# Side chains at the interface of a minibinder and a zinc ribbon protein

The target, a C4-type zinc ribbon domain-containing protein from Gemmatimonadetes: MDQQLELLLEIQDLRMQRRGLTDGTLTDLEAEVFDIKIEDAIRSLDEKVEQLAQKLTRGIRERYRRIADKAPRVVAPVINGICYGCFVAVSTARASEADRNLRVESCEYCGCFLYHVG

The starting design, a 92-residue minibinder: KRKKRFKKLLEKILRQYRRLRRKYRRLKRKARDRGLDSDLIDFYFNRFERYLREFEEAENKEDRFIPFRAMIGAIRFLKQLFKKAAKAKKLQ

Here is the predicted structure of the unmutated complex.
């Protein structure tokens, strides 16, 4: 898998963790064991995401920031030839390539970065 | 009391991870016919292991929080990947 795509997947997972904290609560067990408050956890997640974003190449980072400003999801799975960011079919040639996930691709319709699952 | 509860939770997470990894090794020997996405599954196994190392090596309690949540997230994602593969095989 392409290293830039791996960074984007990690960023996406951390952004989902952040969203989970804003929608839910930090557990009493986690707060005590980790000696952390929800605001500090969010700050640490935001810092980690920014550190990873700085490892993106400039072109990918600019595309990432544009999507990230508008939506919580910046990376979408492609399943059975369909982008699950917008539910529009991806090119058949792209969907069947042997080297899928070995380079960074974007959905032509919604702009999400793509990772191929099946 | 809370440290004991947390240690039990962590042991549970590690047991779940080891079960998933053993299951994957067995399926991988068979999996060329089953449609498992081994690259993505390997990514999340490696991600779990990286965050486990960060968790173990952290100098401060607070630095263990993100690794802890990331390990749980990797397990949840891996379970979904195995479920999708099983569902796709059933429908084929």
């Amino acid at each position: 898998m392409d290293q830039q795509l791996e960074l984007l997947l990690e960023i996406q997972d951390l952004r989902m963790q952040r969203r989970g904290l804003t929608d839910g609560t930090l557990t009493d067990l986690e707060a005590e064991v980790f000696d952390i408050k929800i605001e500090d956890a969010i700050r640490s997640l935001d810092e980690k995401v920014e550190q990873l974003a700085q490892k993106l190449t400039r072109g990918i980072r600019e595309r990432y920031r544009r999507i990230a400003d508008k939506a919580p999801r910046v990376v979408a799975p492609v399943i059975n030839g369909i982008c699950y960011g917008c539910f529009v079919a991806v090119s058949t040639a792209r969907a069947s390539e042997a080297d899928r996930n070995l380079r960074v691709e974007s959905c032509e319709y919604c702009g999400c970065f793509l990772y191929h699952v099946g | 009391k809370r440290k004991k509860r947390f240690k039990k939770l962590l042991e549970k997470i590690l047991r779940q991870y080891r079960r998933l990894r053993r299951k994957y090794r067995r399926l991988k020997r068979k999996a060329r016919d089953r449609g498992l996405d081994s690259d993505l599954i390997d990514f999340y196994f490696n991600r779990f292991e990286r965050y486990l190392r960060e968790f173990e090596e952290a100098e401060n309690k607070e630095d263990r929080f993100i690794p802890f949540r990331a390990m749980i997230g990797a397990i949840r994602f891996l379970k979904q990947l195995f479920k999708k593969a099983a569902k796709a095989k059933k429908l084929q």

The site was mostly helical. It included an acidic stretch at target Glu6, Glu10 and Asp13, a largely hydrophobic patch around Phe34, and a strand carrying Tyr115 and Val117. All three binder helices reached it. The structures and binding effects described here are model predictions, not experimental findings.

## Around the target's Phe34 and acidic stretch

We began with K61S/R64F, and the computed call was that binding was sharply down. In the binder's third helix, Lys61 and Arg64 had both lain against target Phe34. Ser61 only grazed target Ile36, and Phe64 found no steady partner. Long, flexible side chains may have helped cover that ring, although the pair could not be separated. The starting design remained the current lead.

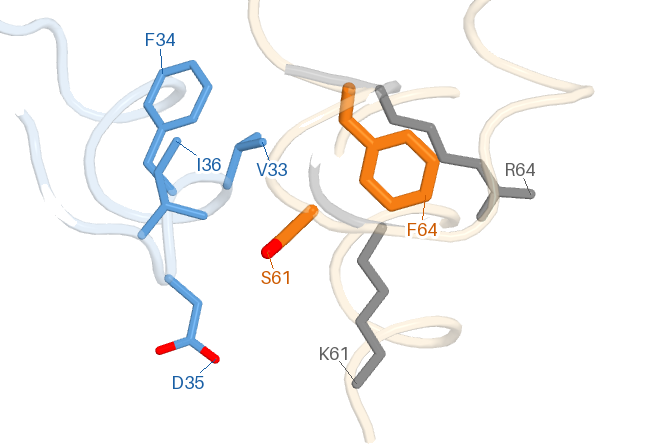
K61S/R64F near target Val33, Phe34, Asp35 and Ile36, with old side chains gray, new ones orange and target residues blue. In every panel, a dashed line is a polar contact in that particular model; only those that persist from model to model count as bonds in the text.

Introduced into the second helix, N46R/R47Q improved predicted binding. Binder Asn46 had made no steady contact, whereas Arg46 formed a salt bridge with target Glu6. Gln47 gave up the bridges that Arg47 had made to target Glu10 and Asp13. Perhaps the positive charge was better placed at 46, since binder Arg50 already served Glu10. Both substitutions were carried forward.

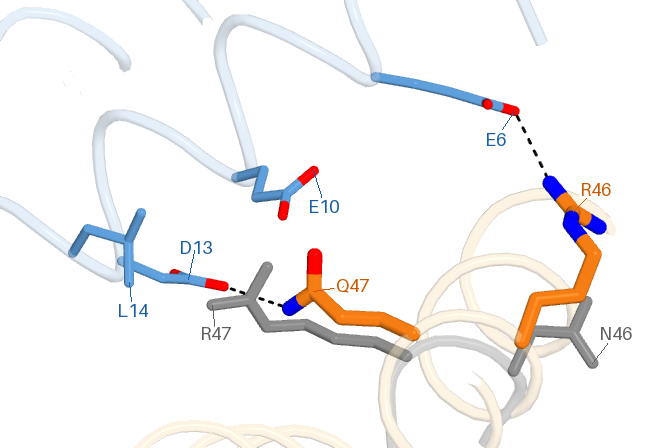
N46R/R47Q beside target Glu6, Glu10, Asp13 and Leu14.

With S38N/F68H, the complex was likely tighter than with the current lead. Binder residue 38 had no steady contact before or after, and His68 rested against target Phe34 as the phenylalanine had. Elsewhere, binder Asp37 gained contact with target Val117 and a hydrogen bond to the Gly118 backbone, while binder Asp39 bonded to target Asn101. The benefit may thus have been indirect. This variant became the current lead.

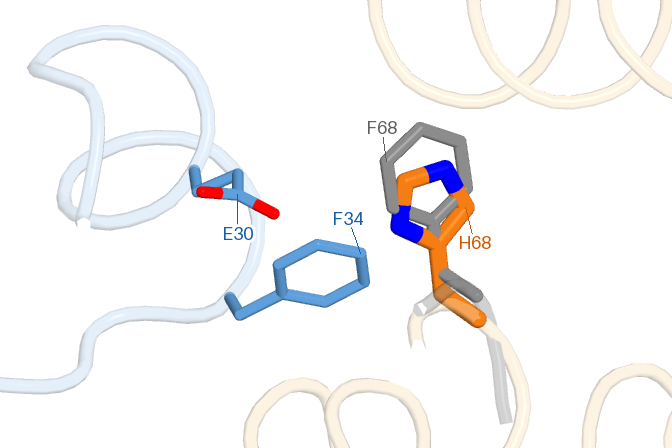
F68H beside target Glu30 and Phe34.

Between the current lead and Y51I/K61P, the better predicted binder was the lead, by far. Binder Tyr51, in the second helix, had hydrogen-bonded to target Glu10 and leaned on both Glu10 and Lys48. Isoleucine, shorter and lacking a hydroxyl, did neither. Pro61 only skimmed target Val33 and Phe34, and the backbone hydrogen bond from binder Glu62 to Phe34 disappeared.

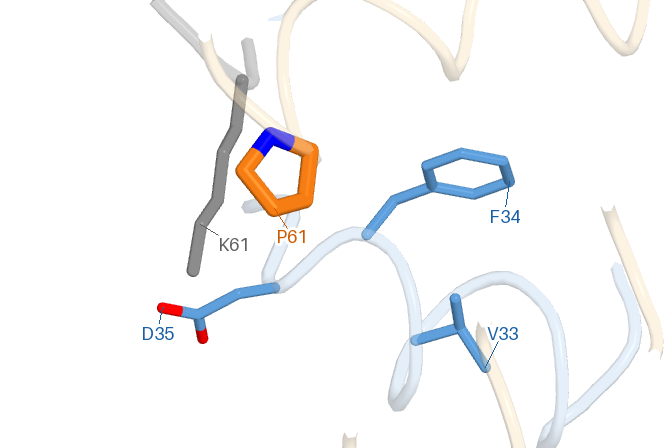
K61P near target Val33, Phe34 and Asp35.

For F6I/K61P, predicted binding was about flat, and the current lead stayed. In the binder's first helix, Ile6 kept the contact with target Val33 but lost Phe34. Pro61 touched Phe34 but gave up the lysine's contact with target Asp35. Because proline was tolerated here, losing Tyr51 looked the likelier cause of the previous drop.

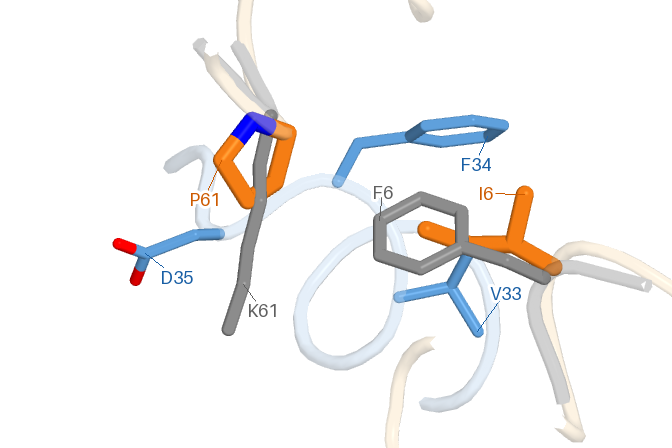
F6I/K61P near target Val33, Phe34 and Asp35.

## The target's first helix and the edges of the site

R5V/F43Y impaired binding in the model. Binder Arg5 had touched target Leu29 and formed a salt bridge with Glu32, and the short, neutral valine lost both. Tyr43 kept the phenylalanine's contacts with target Met1, Glu6 and Leu9, adding a hydrogen bond to the Glu10 backbone. That addition apparently could not offset the losses, which included binder Asp37's hold on target Val117 and Gly118.

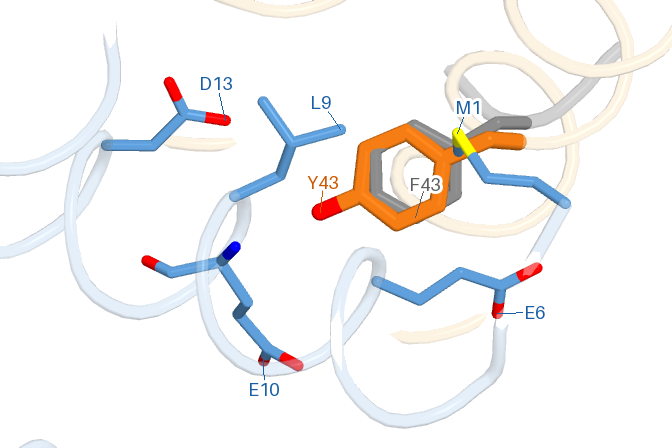
F43Y among target Met1, Glu6, Leu9, Glu10 and Asp13.

The complex bearing F65W/A70H was likely much looser than the current lead's. Binder Phe65 had nestled among target Leu21, Leu26, Phe34, Ile36, Ala41 and Leu45. Tryptophan kept all but Leu26, while binder Phe6 lost target Val33 and Phe34. His70 reached further than alanine, bonding to target Asp13 and touching Leu14. Either enlargement may have crowded the interface.

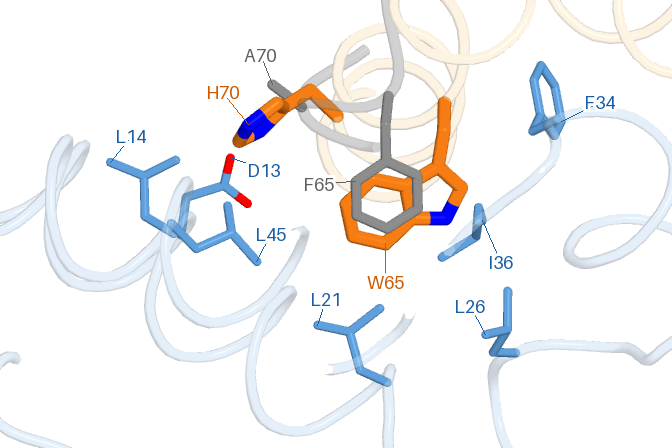
F65W/A70H with target Asp13, Leu14, Leu21, Leu26, Phe34, Ile36 and Leu45.

Set against F6I/K84W, the current lead was the better predicted binder. Ile6 again lost target Phe34. Late in the third helix, Trp84 extended the lysine's contact with target Val117 to Pro77 and Ile79, but binder Asp37 and Asp39 lost their partners. F6I had appeared in a neutral step, so suspicion fell on the bulky tryptophan.

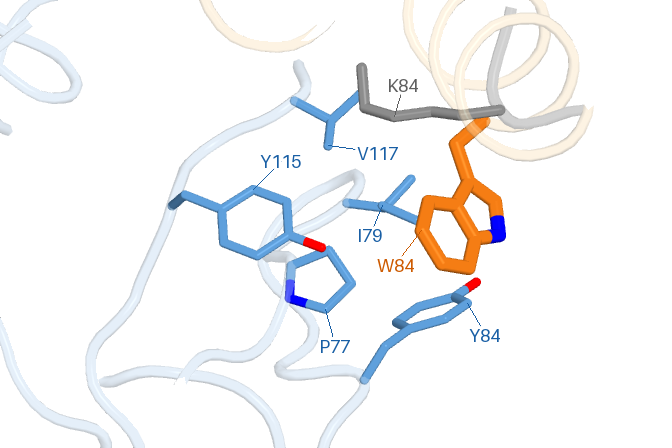
K84W near target Pro77, Ile79, Tyr84, Tyr115 and Val117, with the old binder laid onto the new pose.

The call for F43L/Y51A was a steep fall in predicted binding. Binder Leu43 still met target Met1 and Glu6 but no longer Leu9, and Ala51 reached neither target Glu10 nor Lys48. Shrinking both aromatic residues probably left the second helix poorly seated.

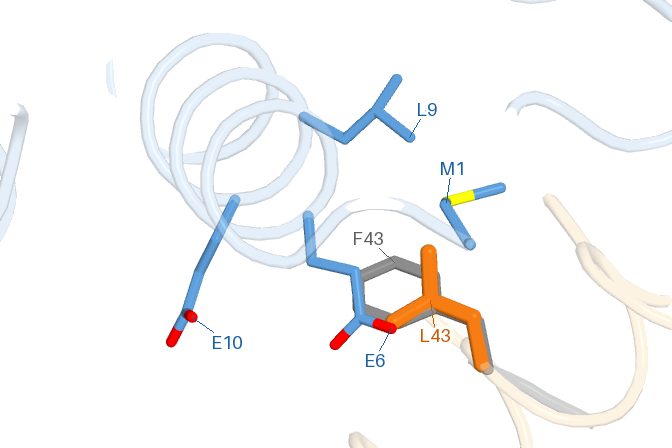
F43L beside target Met1, Glu6, Leu9 and Glu10.

D39E/F77L weakened the modelled binding. Longer by one carbon, binder Glu39 traded the aspartate's hydrogen bond to target Asn101 for one to the Met1 backbone. In the third helix, Leu77 scarcely reached target Asp13, where the phenylalanine had rested. Each substitution kept its chemical class, so reach and shape may have mattered.

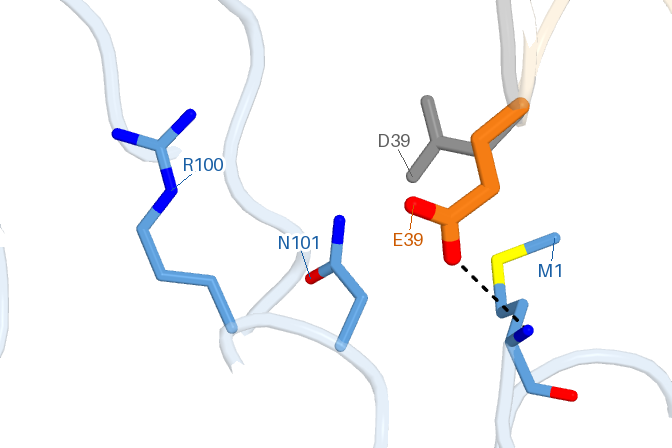
D39E near target Met1, Arg100 and Asn101.

With F6V/L9A, the complex was likely looser than with the current lead. Binder Val6 held target Val33 but not Phe34, and binder Ala9 lost the leucine's contact with target Leu29. Trimming both presumably left this hydrophobic edge less well covered.

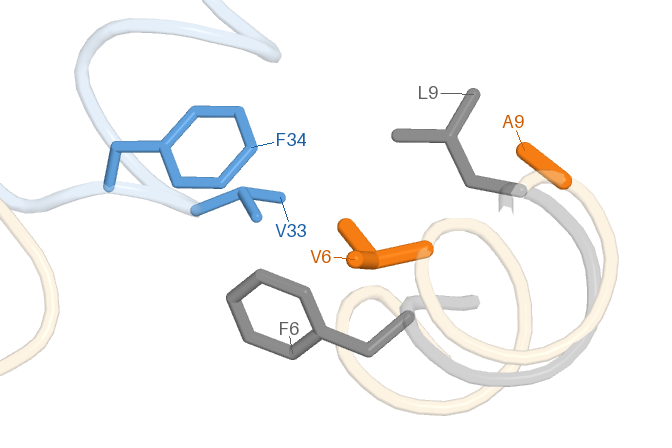
F6V/L9A near target Val33 and Phe34, with the old binder laid onto the new pose.

## The aromatic positions of the binder's second helix

Of the current lead and Y51W/H68Y, the predictions preferred the lead. Binder Trp51 moved to target Leu14, abandoning Glu10 and Lys48. Tyr68 kept target Phe34 and added Glu30, while binder Arg69 lost its backbone hydrogen bond to target Gln17. The larger rings made new contacts, but apparently at too high a price.

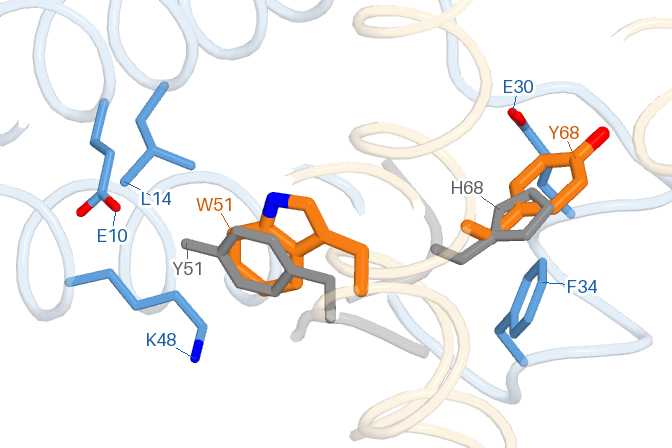
Y51W/H68Y with target Glu10, Leu14, Glu30, Phe34 and Lys48.

For F6S/F43H, computed binding was far down. Binder Ser6 left target Val33 and Phe34 and only brushed Glu32. His43 kept the phenylalanine's neighbours, target Met1, Glu6 and Leu9, while binder Asp37 and Asp39 lost their hydrogen bonds. Polar replacements plausibly suited these largely greasy surfaces poorly.

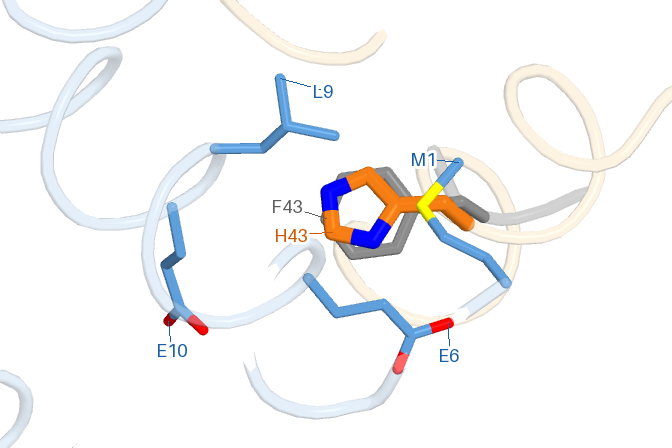
F43H beside target Met1, Glu6, Leu9 and Glu10.

Y51D/G73A greatly impaired predicted binding. Binder Asp51 lost the tyrosine's contacts and put a negative charge near target Glu10, which may have repelled it. In the third helix, Gly73 had lightly touched target Asp13 and Gln17. Ala73 made no steady contact, and binder Arg69 lost Gln17.

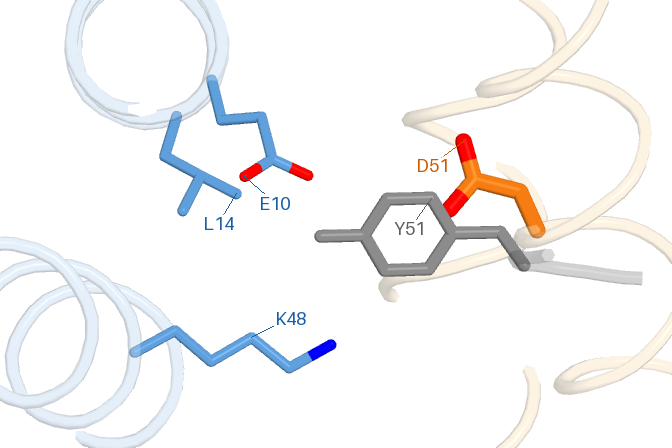
Y51D near target Glu10, Leu14 and Lys48.

The complex bearing F43E/R46F was likely far looser than the current lead's. No reliable arrangement emerged, so new contacts could not be read. On chemical grounds, the pair removed the ring against target Met1 and Leu9, eliminated the salt bridge to target Glu6, and added an acid to an already acidic neighbourhood.

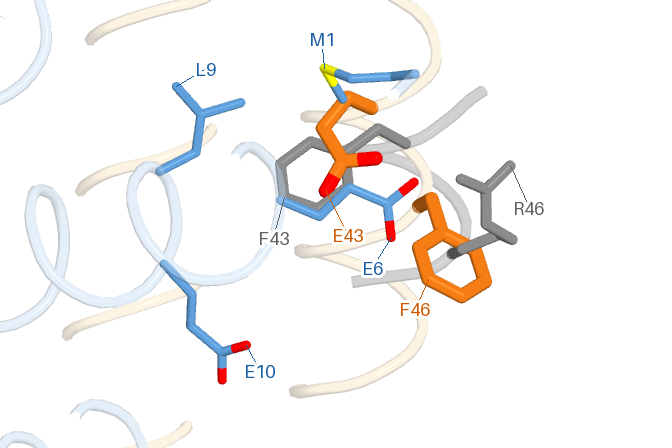
F43E/R46F with target Met1, Glu6, Leu9 and Glu10.

Between the current lead and F43L/Y51W, the lead was the far better predicted binder. This time binder Leu43 retained target Met1, Glu6 and Leu9. Trp51 kept the hydrogen bond to target Glu10 and the contact with Lys48, and added Leu14. Binder Asp39 lost its bond to target Asn101, but that had also happened in the neutral step. The contacts did not explain so large a drop.

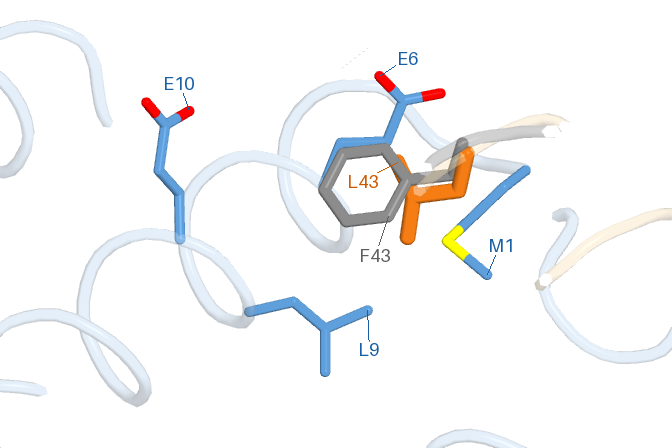
F43L near target Met1, Glu6, Leu9 and Glu10.

## What the target wants from a binder

The best design overall came from the third step and carried S38N/N46R/R47Q/F68H. It was predicted to bind better than the start, with a confidently modelled interface.

Its sequence: KRKKRFKKLLEKILRQYRRLRRKYRRLKRKARDRGLDNDLIDFYFRQFERYLREFEEAENKEDRFIPHRAMIGAIRFLKQLFKKAAKAKKLQ

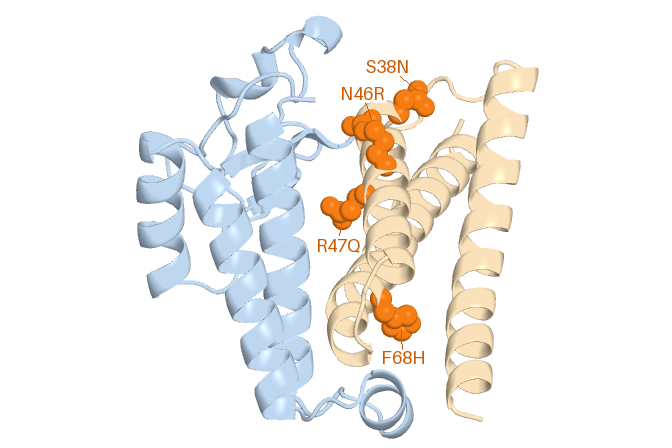
The whole final complex, with the target pale blue, the binder pale orange and side chains that differ from the start as orange spheres.

Because substitutions came in pairs, the lessons for single positions remained inferences. Along the target's first helix, the predictions favored binder Phe43 against Met1 and Leu9, and Tyr51 spanning Glu10 and Lys48. Every variant replacing either fared worse. They also favored Arg46 facing target Glu6, together with a neutral Gln47, while the unchanged Arg50 paired with Glu10.

Around target Phe34, they favored binder Phe65 in the hydrophobic patch, with Arg64 and His68 alongside. Isoleucine at 6 and proline at 61 were tolerated together. At the edges, the preferred design kept binder Arg5 and Leu9 against target Leu29, Phe77 against Asp13, and Asp37 and Asp39 bonded to the target's loops.

The predictions argued against acids facing the acidic stretch, against trimming the hydrophobic contacts, and against adding bulk merely to touch more of the target. Every tryptophan variant made new contacts, and every one was predicted to bind worse.